# Reading substitutions in a nanobody against a Nudix hydrolase

The target, a Nudix hydrolase domain-containing protein from Bacillota: MEKRQRVQAIVIQDNKVLFGAGMVNEKEYRHFFIGGGVEKGETPEEAIVREVKEETGCKGTIIFKFTNEYKENHHTFLVDIGNQVVSLGYDPEPEELDKEQHLRALQKLQFIPLSEPNSFSLIDIEYFKILLKELNNRNYFPEWFEELKKMLYTVS

The starting nanobody: QVQLQESGGGSVQPGGSLTLSCAASGYSIEDDIMGWFRQAPGKENEGVAAISPSGSRTTYADSVKGRFTISRDNAKDTVYLRMNSLKPEDTAIYYCASRDGFRARPSRWAYWGQGTQVTVSS

Predicted structure:
Amino acid sequence: MEKRQRVQAIVIQDNKVLFGAGMVNEKEYRHFFIGGGVEKGETPEEAIVREVKEETGCKGTIIFKFTNEYKENHHTFLVDIGNQVVSLGYDPEPEELDKEQHLRALQKLQFIPLSEPNSFSLIDIEYFKILLKELNNRNYFPEWFEELKKMLYTVS
Amino acid sequence: QVQLQESGGGSVQPGGSLTLSCAASGYSIEDDIMGWFRQAPGKENEGVAAISPSGSRTTYADSVKGRFTISRDNAKDTVYLRMNSLKPEDTAIYYCASRDGFRARPSRWAYWGQGTQVTVSS
């Protein structure tokens, strides 16, 4: 059975990683990279640009797509939003406030600093390890590169 | 190919009960908000009930609260609508739909079933 493809973006601004977050059930608060399902007729690249715009209000520029994936049926991208302002918190369209907000697993956006490694999940750490390899393979060293390395060194 | 297929529709007398099923094929529903919609003759499509990906949270249209119950079985990729105390006003084509539940902002209802007819007549 073919499973729906999903896209996700790692977005890092000011040494902080952007997530969607919320109570996924009555007891668990979790966070996930910005993303969603690939729609019919859409490439993964088109999907992630759309998802970043819809979730954050920002125009995302794909820096690269991961060549190695941790999860099946996922496409992971490093996406740059420059210094655009992300609207943090849950920010549904005003006319669709609220009966369905609590049905969504994620209710807000949040940034987690790279300086707080204990705030990342084990899955996040696996993706950050892959990100470091992808960056090194491309000789792409953004301003947060050293903080990422430091964080991963701390958790290893 | 992704498909949603409703079943369980039919004709009943007022006060009767029916249970609708929606079976997904071609994908797993575990990450989706699942919903039931209905369209009566000459009326706009309306939301009836919706359920979170885990099943822990639900919402209902005011007109069906206390009478209808949405549930899901993610292992079977199936969603149910148990309809009790049916009224002639519940007569409609009922549609199953899904949308991505792992987003902070609303997503569109991306997949729709073909519909199943429910008729309640005296």

The site combines the target's basic R4 and R6, its acidic helix residues E51, E54 and E55, and nonpolar side chains at V24, F32, L103 and L106. The binder approaches mainly through its CDR loops, especially CDR3. Numbering runs sequentially along each chain, without an antibody scheme.

All structures and outcomes here come from computation, not from measured affinities. Each step makes substitutions in the working design, the best binder so far, and is compared with it.

## Step 1

Problem: Is the A110I version, altered in CDR3, a better binder than the working design?

Solution: No, it is predicted to be far poorer and is dropped. Binder A110 has no steady target contact, yet with isoleucine the complex cannot be modelled reliably. Contacts do not explain this; the branched side chain may disturb the loop's shape.

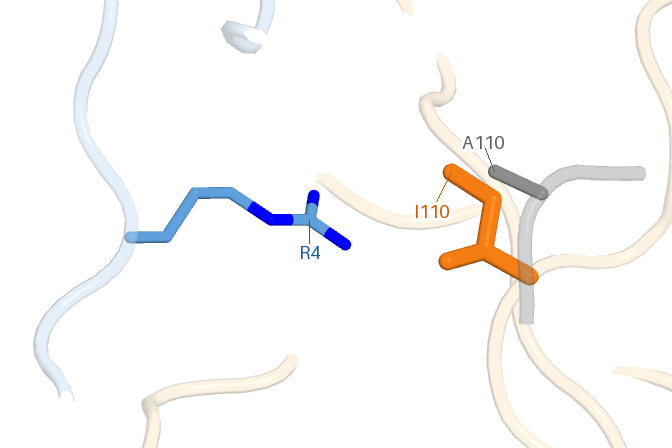
A110I near target R4, with the old side chain gray, the new one orange and target residues blue. Throughout, dashed lines are the polar contacts of just the one model drawn; the text counts only contacts that most of the models share.

## Step 2

Problem: Estimate whether R57S, in CDR2, improves, impairs or maintains binding.

Solution: It likely impairs binding severely, so arginine stays. Binder R57 rests against target H102, while the serine variant has no dependable placement. Serine is probably too short to reach that surface.

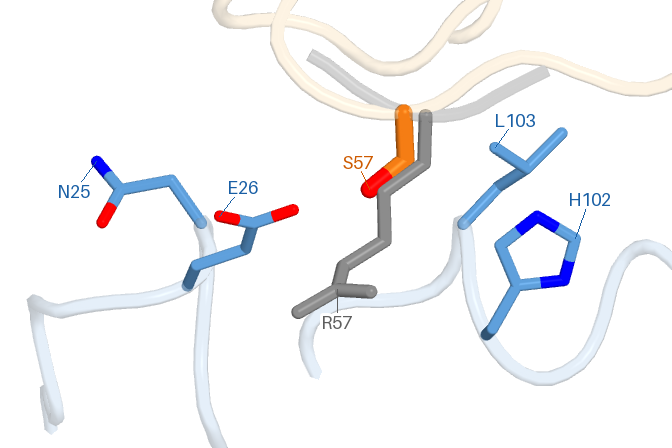
R57S beside target H102 and L103.

## Step 3

Problem: P53W, in CDR2, would impair recognition of the target. True?

Solution: Not true; predicted recognition improves, and W53 joins the working design. Proline only grazes target L103. Tryptophan lies against target V24 and A105 and hydrogen-bonds to the V24 backbone. Its broad ring plausibly covers a nonpolar patch that proline cannot.

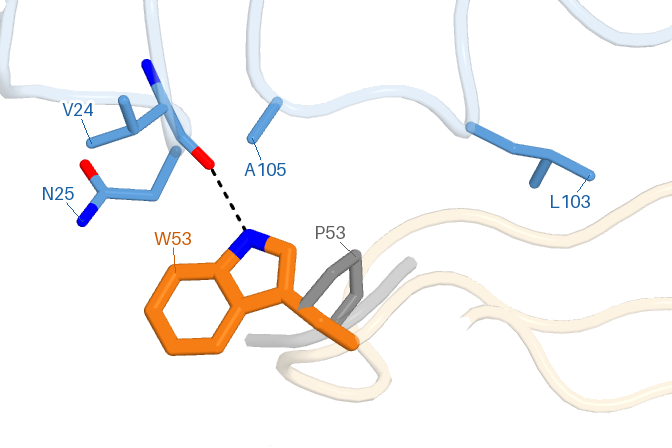
P53W with target V24, L103 and A105.

## Step 4

Problem: Does A50W, in CDR2, help or harm binding?

Solution: It harms predicted binding badly and is discarded. Binder A50 also just brushes target L103, but tryptophan here leaves no credible pose. There may be no room for the ring: a light contact need not mean empty space.

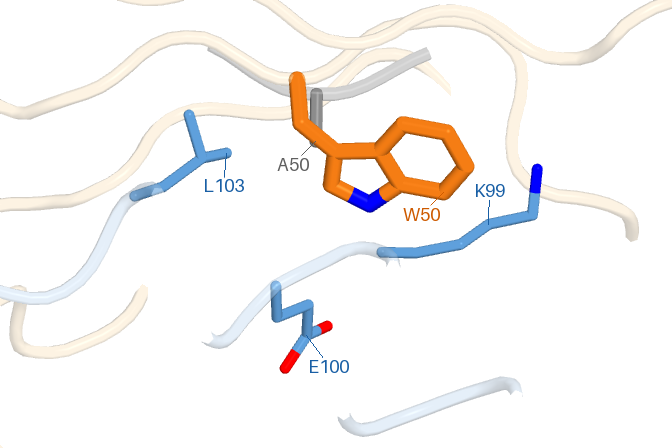
A50W near target E100 and L103.

## Step 5

Problem: Would A104V, in CDR3, make the binder better?

Solution: Probably, yes, by the prediction, and V104 is kept. Both residues touch target L106 and K108 and hydrogen-bond through their backbone to target E55 and R104. With the same partners, valine may simply fill the space more snugly. Elsewhere, binder R99 gains a salt bridge to target D98, while binder R105 loses a hydrogen bond to the target's S87 backbone.

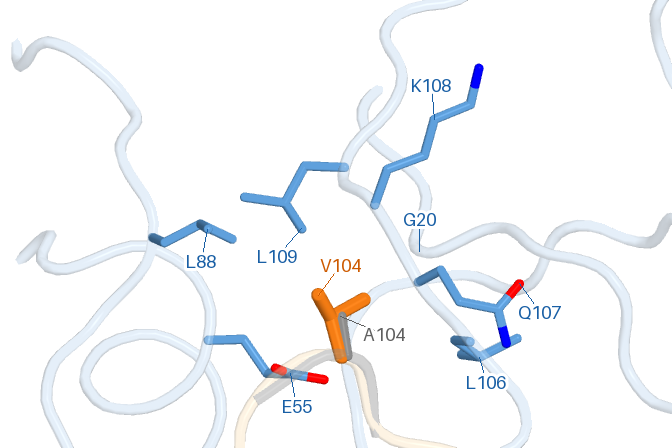
A104V among target E55, L106 and K108.

## Step 6

Problem: Is the version with G26F in CDR1, plus F102Y and V104I in CDR3, a better binder?

Solution: No, it is predicted to be poorer and is set aside. Binder F26 leans on target M1, which glycine only skims. Binder Y102 retains target F32 and A105 but loses V24, while I104 adds target Q107 and L109 to valine's contacts. Binder R57 loses a hydrogen bond to the target's R104 backbone. No single substitution can be blamed.

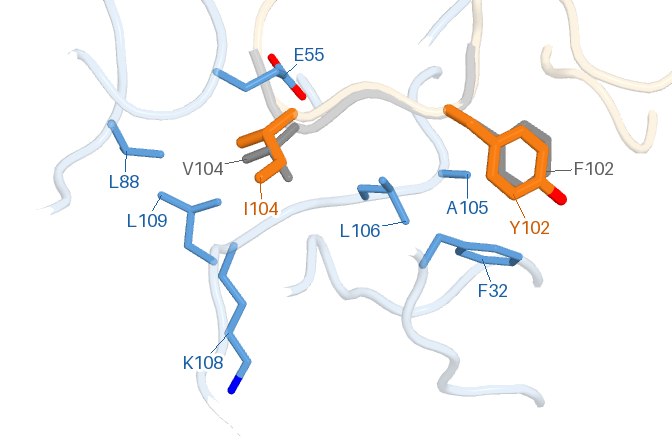
V104I and F102Y with target F32, A105, L106 and L109.

## Step 7

Problem: Estimate the effect on binding of D32Y in CDR1 together with F102H in CDR3.

Solution: The pair likely impairs it greatly and is not kept. No reliable complex emerges. Tyrosine cannot reproduce binder D32's salt bridge to target R4, and histidine is more polar than the phenylalanine lying against target V24, F32 and A105. Either change could be responsible.

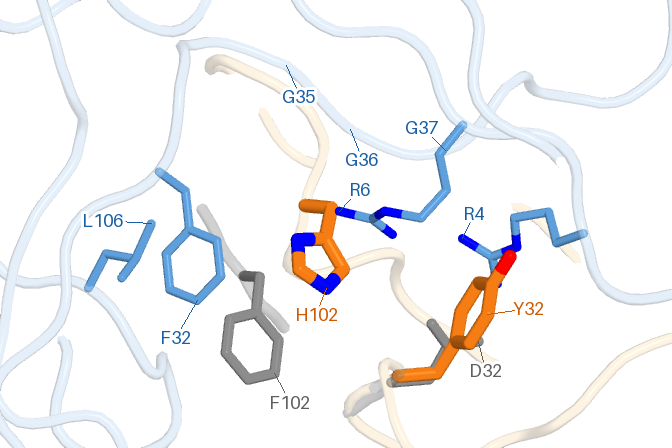
F102H and D32Y, overlaid on the earlier design's pose, near target R4, R6 and F32.

## Step 8

Problem: Y27F in CDR1, S52A in CDR2 and R108M in CDR3 would together impair recognition. True?

Solution: True; predicted recognition falls sharply, and all are dropped. Binder F27 still meets target R4, and A52 still meets target L103. Binder R108 forms salt bridges with target E39 and E54, whereas methionine makes no lasting contact. That lost charge is the likeliest cause, though it is not tested alone, and binder R57 again loses its bond to the target's R104 backbone.

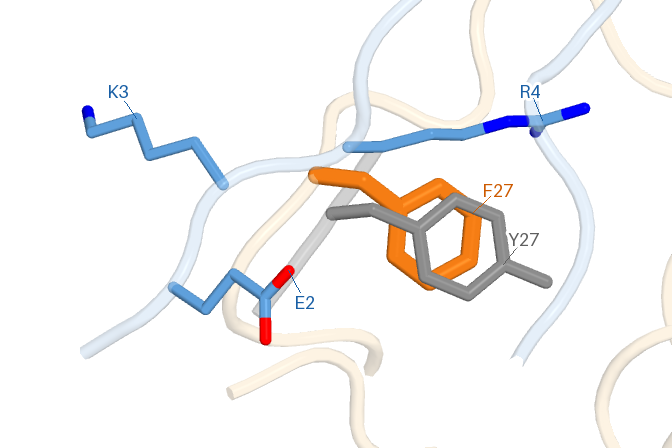
Y27F beside target E2, K3 and R4.

## Step 9

Problem: Do S56A in CDR2 and F102G in CDR3 help or harm binding?

Solution: They do great predicted harm and are rejected. The variant cannot be placed with confidence. Binder S56 hardly reaches target E26, so suspicion falls on glycine, which removes the ring contacting target V24, F32 and A105 and may loosen CDR3. The paired change cannot prove this.

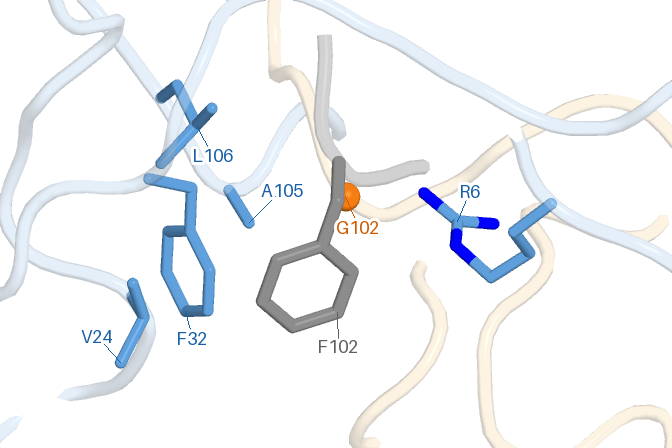
F102G, overlaid on the earlier design's pose, with target V24, F32 and A105.

## Step 10

Problem: Would R105Y, in CDR3, make the binder better?

Solution: Probably not; it looks far worse in the prediction, so arginine stays. Tyrosine preserves the contacts with target E55, adds packing against target G89, Y90 and D91, and hydrogen-bonds to the backbone of target S87, G89 and Y90. These gains do not explain the outcome. Perhaps positive charge matters more in such acidic surroundings.

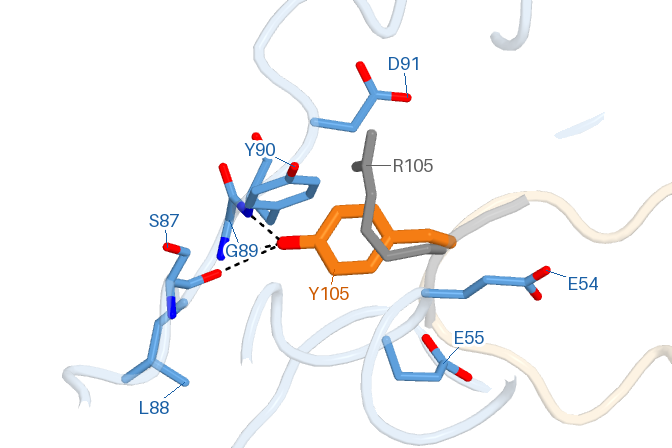
R105Y with target E55, G89, Y90 and D91.

## Step 11

Problem: Is the T59S version, altered in CDR2, a better binder?

Solution: No, the two are predicted to be on par, and threonine remains. It touches target L97 and L103, while serine touches target E100 instead. Threonine's extra methyl group appears to matter little.

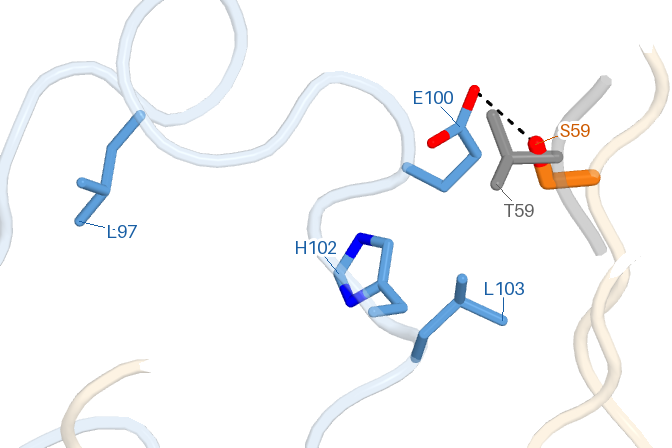
T59S near target L97, E100 and L103.

## Step 12

Problem: Estimate whether D100S, in CDR3, improves, impairs or maintains binding.

Solution: It likely impairs binding heavily and is discarded. Binder D100 forms a salt bridge with target R6 and a hydrogen bond to the target's G37 backbone; serine yields no trustworthy pose. Those interactions apparently outweigh any repulsion from nearby target E51.

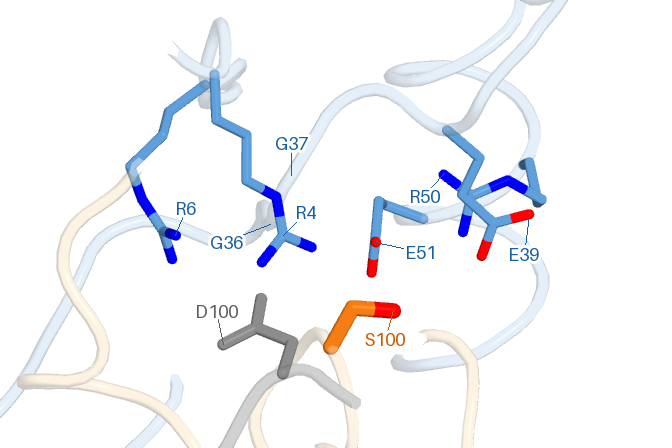
D100S with target R6, G37 and E51.

## Step 13

Problem: P106R, in CDR3, would impair recognition. True?

Solution: True; predicted recognition is much poorer, and proline stays. It sits against target R104, and the arginine variant has no convincing bound arrangement. Placing another positive charge beside that target arginine may cause repulsion.

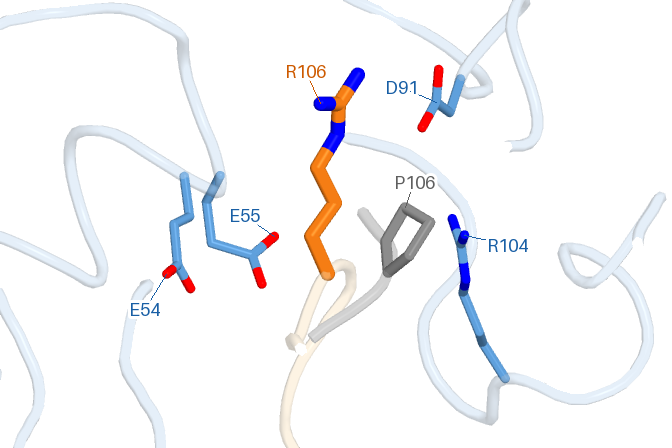
P106R near target D91 and R104.

## Step 14

Problem: Do Y27L in CDR1 and F102R in CDR3 help or harm binding?

Solution: They are predicted to help, and both enter the working design. Leucine keeps tyrosine's contact with target R4. Binder R102 retains target F32 but gives up V24 and A105 and approaches the like-charged target R6 and K71, which hardly explains a gain. Meanwhile, binder Q1 forms a backbone hydrogen bond with target E2, and binder V2 and G26 engage target R4. Better seating of this edge may account for the improvement, but neither substitution is isolated.

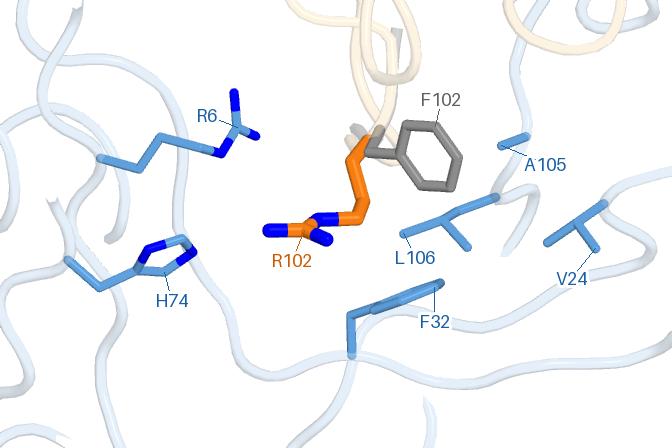
F102R among target R6, V24, F32 and A105.

## Step 15

Problem: Would D31S in CDR1, S54L in CDR2 and P106M in CDR3 make the binder better?

Solution: Probably, yes; predicted binding improves, and all are carried forward. Binder S31 hydrogen-bonds to target R4 and R6, where aspartate only grazes R6. Binder L54 turns serine's glancing contact with target V24 and N25 into packing. Binder M106 keeps proline's partners, target D91 and R104, adds target E100 and Q101, and hydrogen-bonds through its backbone to D91, which proline's lack of an amide hydrogen may have prevented.

Elsewhere, binder R99 gains a salt bridge to target E93, while binder W53 loses its hydrogen bond to target V24. Credit belongs to the group.

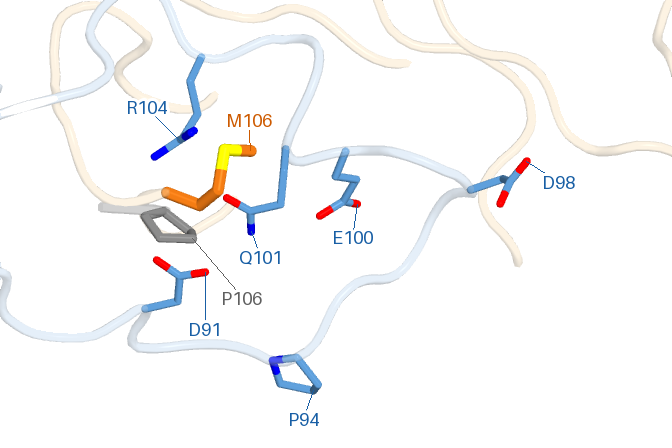
P106M with target D91, E100, Q101 and R104.

## Step 16

Problem: Is the version with L27S in CDR1 and R57Q in CDR2 a better binder?

Solution: No, it is predicted to be poorer and is dropped. Binder S27 still touches target R4 and adds a hydrogen bond to its backbone, but binder G26 and S31 lose theirs to that residue. Binder R57 contacts target H102 and hydrogen-bonds to the backbone of target M23 and R104; glutamine merely skims H102 and L103. This fits the need for reach suggested by R57S, although L27S may contribute.

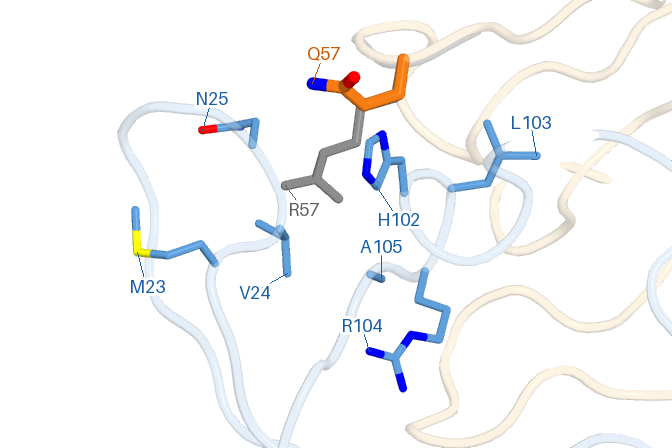
R57Q near target M23, H102, L103 and R104.

## What this target wants from a binder

The best design comes from step 15 and carries Y27L, D31S, P53W, S54L, F102R, A104V and P106M. It is predicted to bind far better than the start, with a confidently modelled interface.

Its sequence: QVQLQESGGGSVQPGGSLTLSCAASGLSIESDIMGWFRQAPGKENEGVAAISWLGSRTTYADSVKGRFTISRDNAKDTVYLRMNSLKPEDTAIYYCASRDGRRVRMSRWAYWGQGTQVTVSS

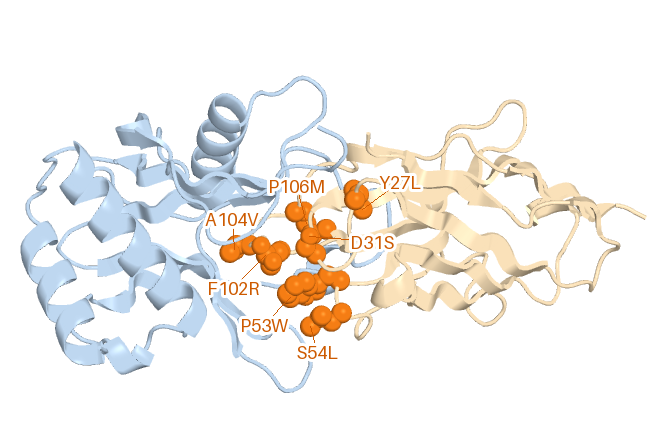
The whole final complex, with the target pale blue, the binder pale orange and side chains that differ from the start as orange spheres.

The predictions favor matching charge to each part of the site. Binder D100 pairs with target R6, and binder D32 with target R4. Binder arginines face the acidic regions: R103 meets E51, E54 and E55, R105 meets D91, and R108 meets E39 and E54. Single substitutions support keeping D100 and R105, along with the long R57 in CDR2; evidence for the others is less direct.

They also favor nonpolar bulk where it fits: binder W53 over target V24 and A105, and binder V104 against target L106 and K108. Binder L27, S31, L54, R102 and M106 are supported only in combination. Position 102 seems to suit a side chain that reaches target F32, but it need not be aromatic. Position 59 accepts threonine or serine.

The predictions argue against tryptophan at binder position 50, isoleucine at 110, arginine at 106, and trading the charged side chains at 57, 100 or 105 for the neutral ones tried. Extra contacts alone, as R105Y shows, do not ensure better predicted binding.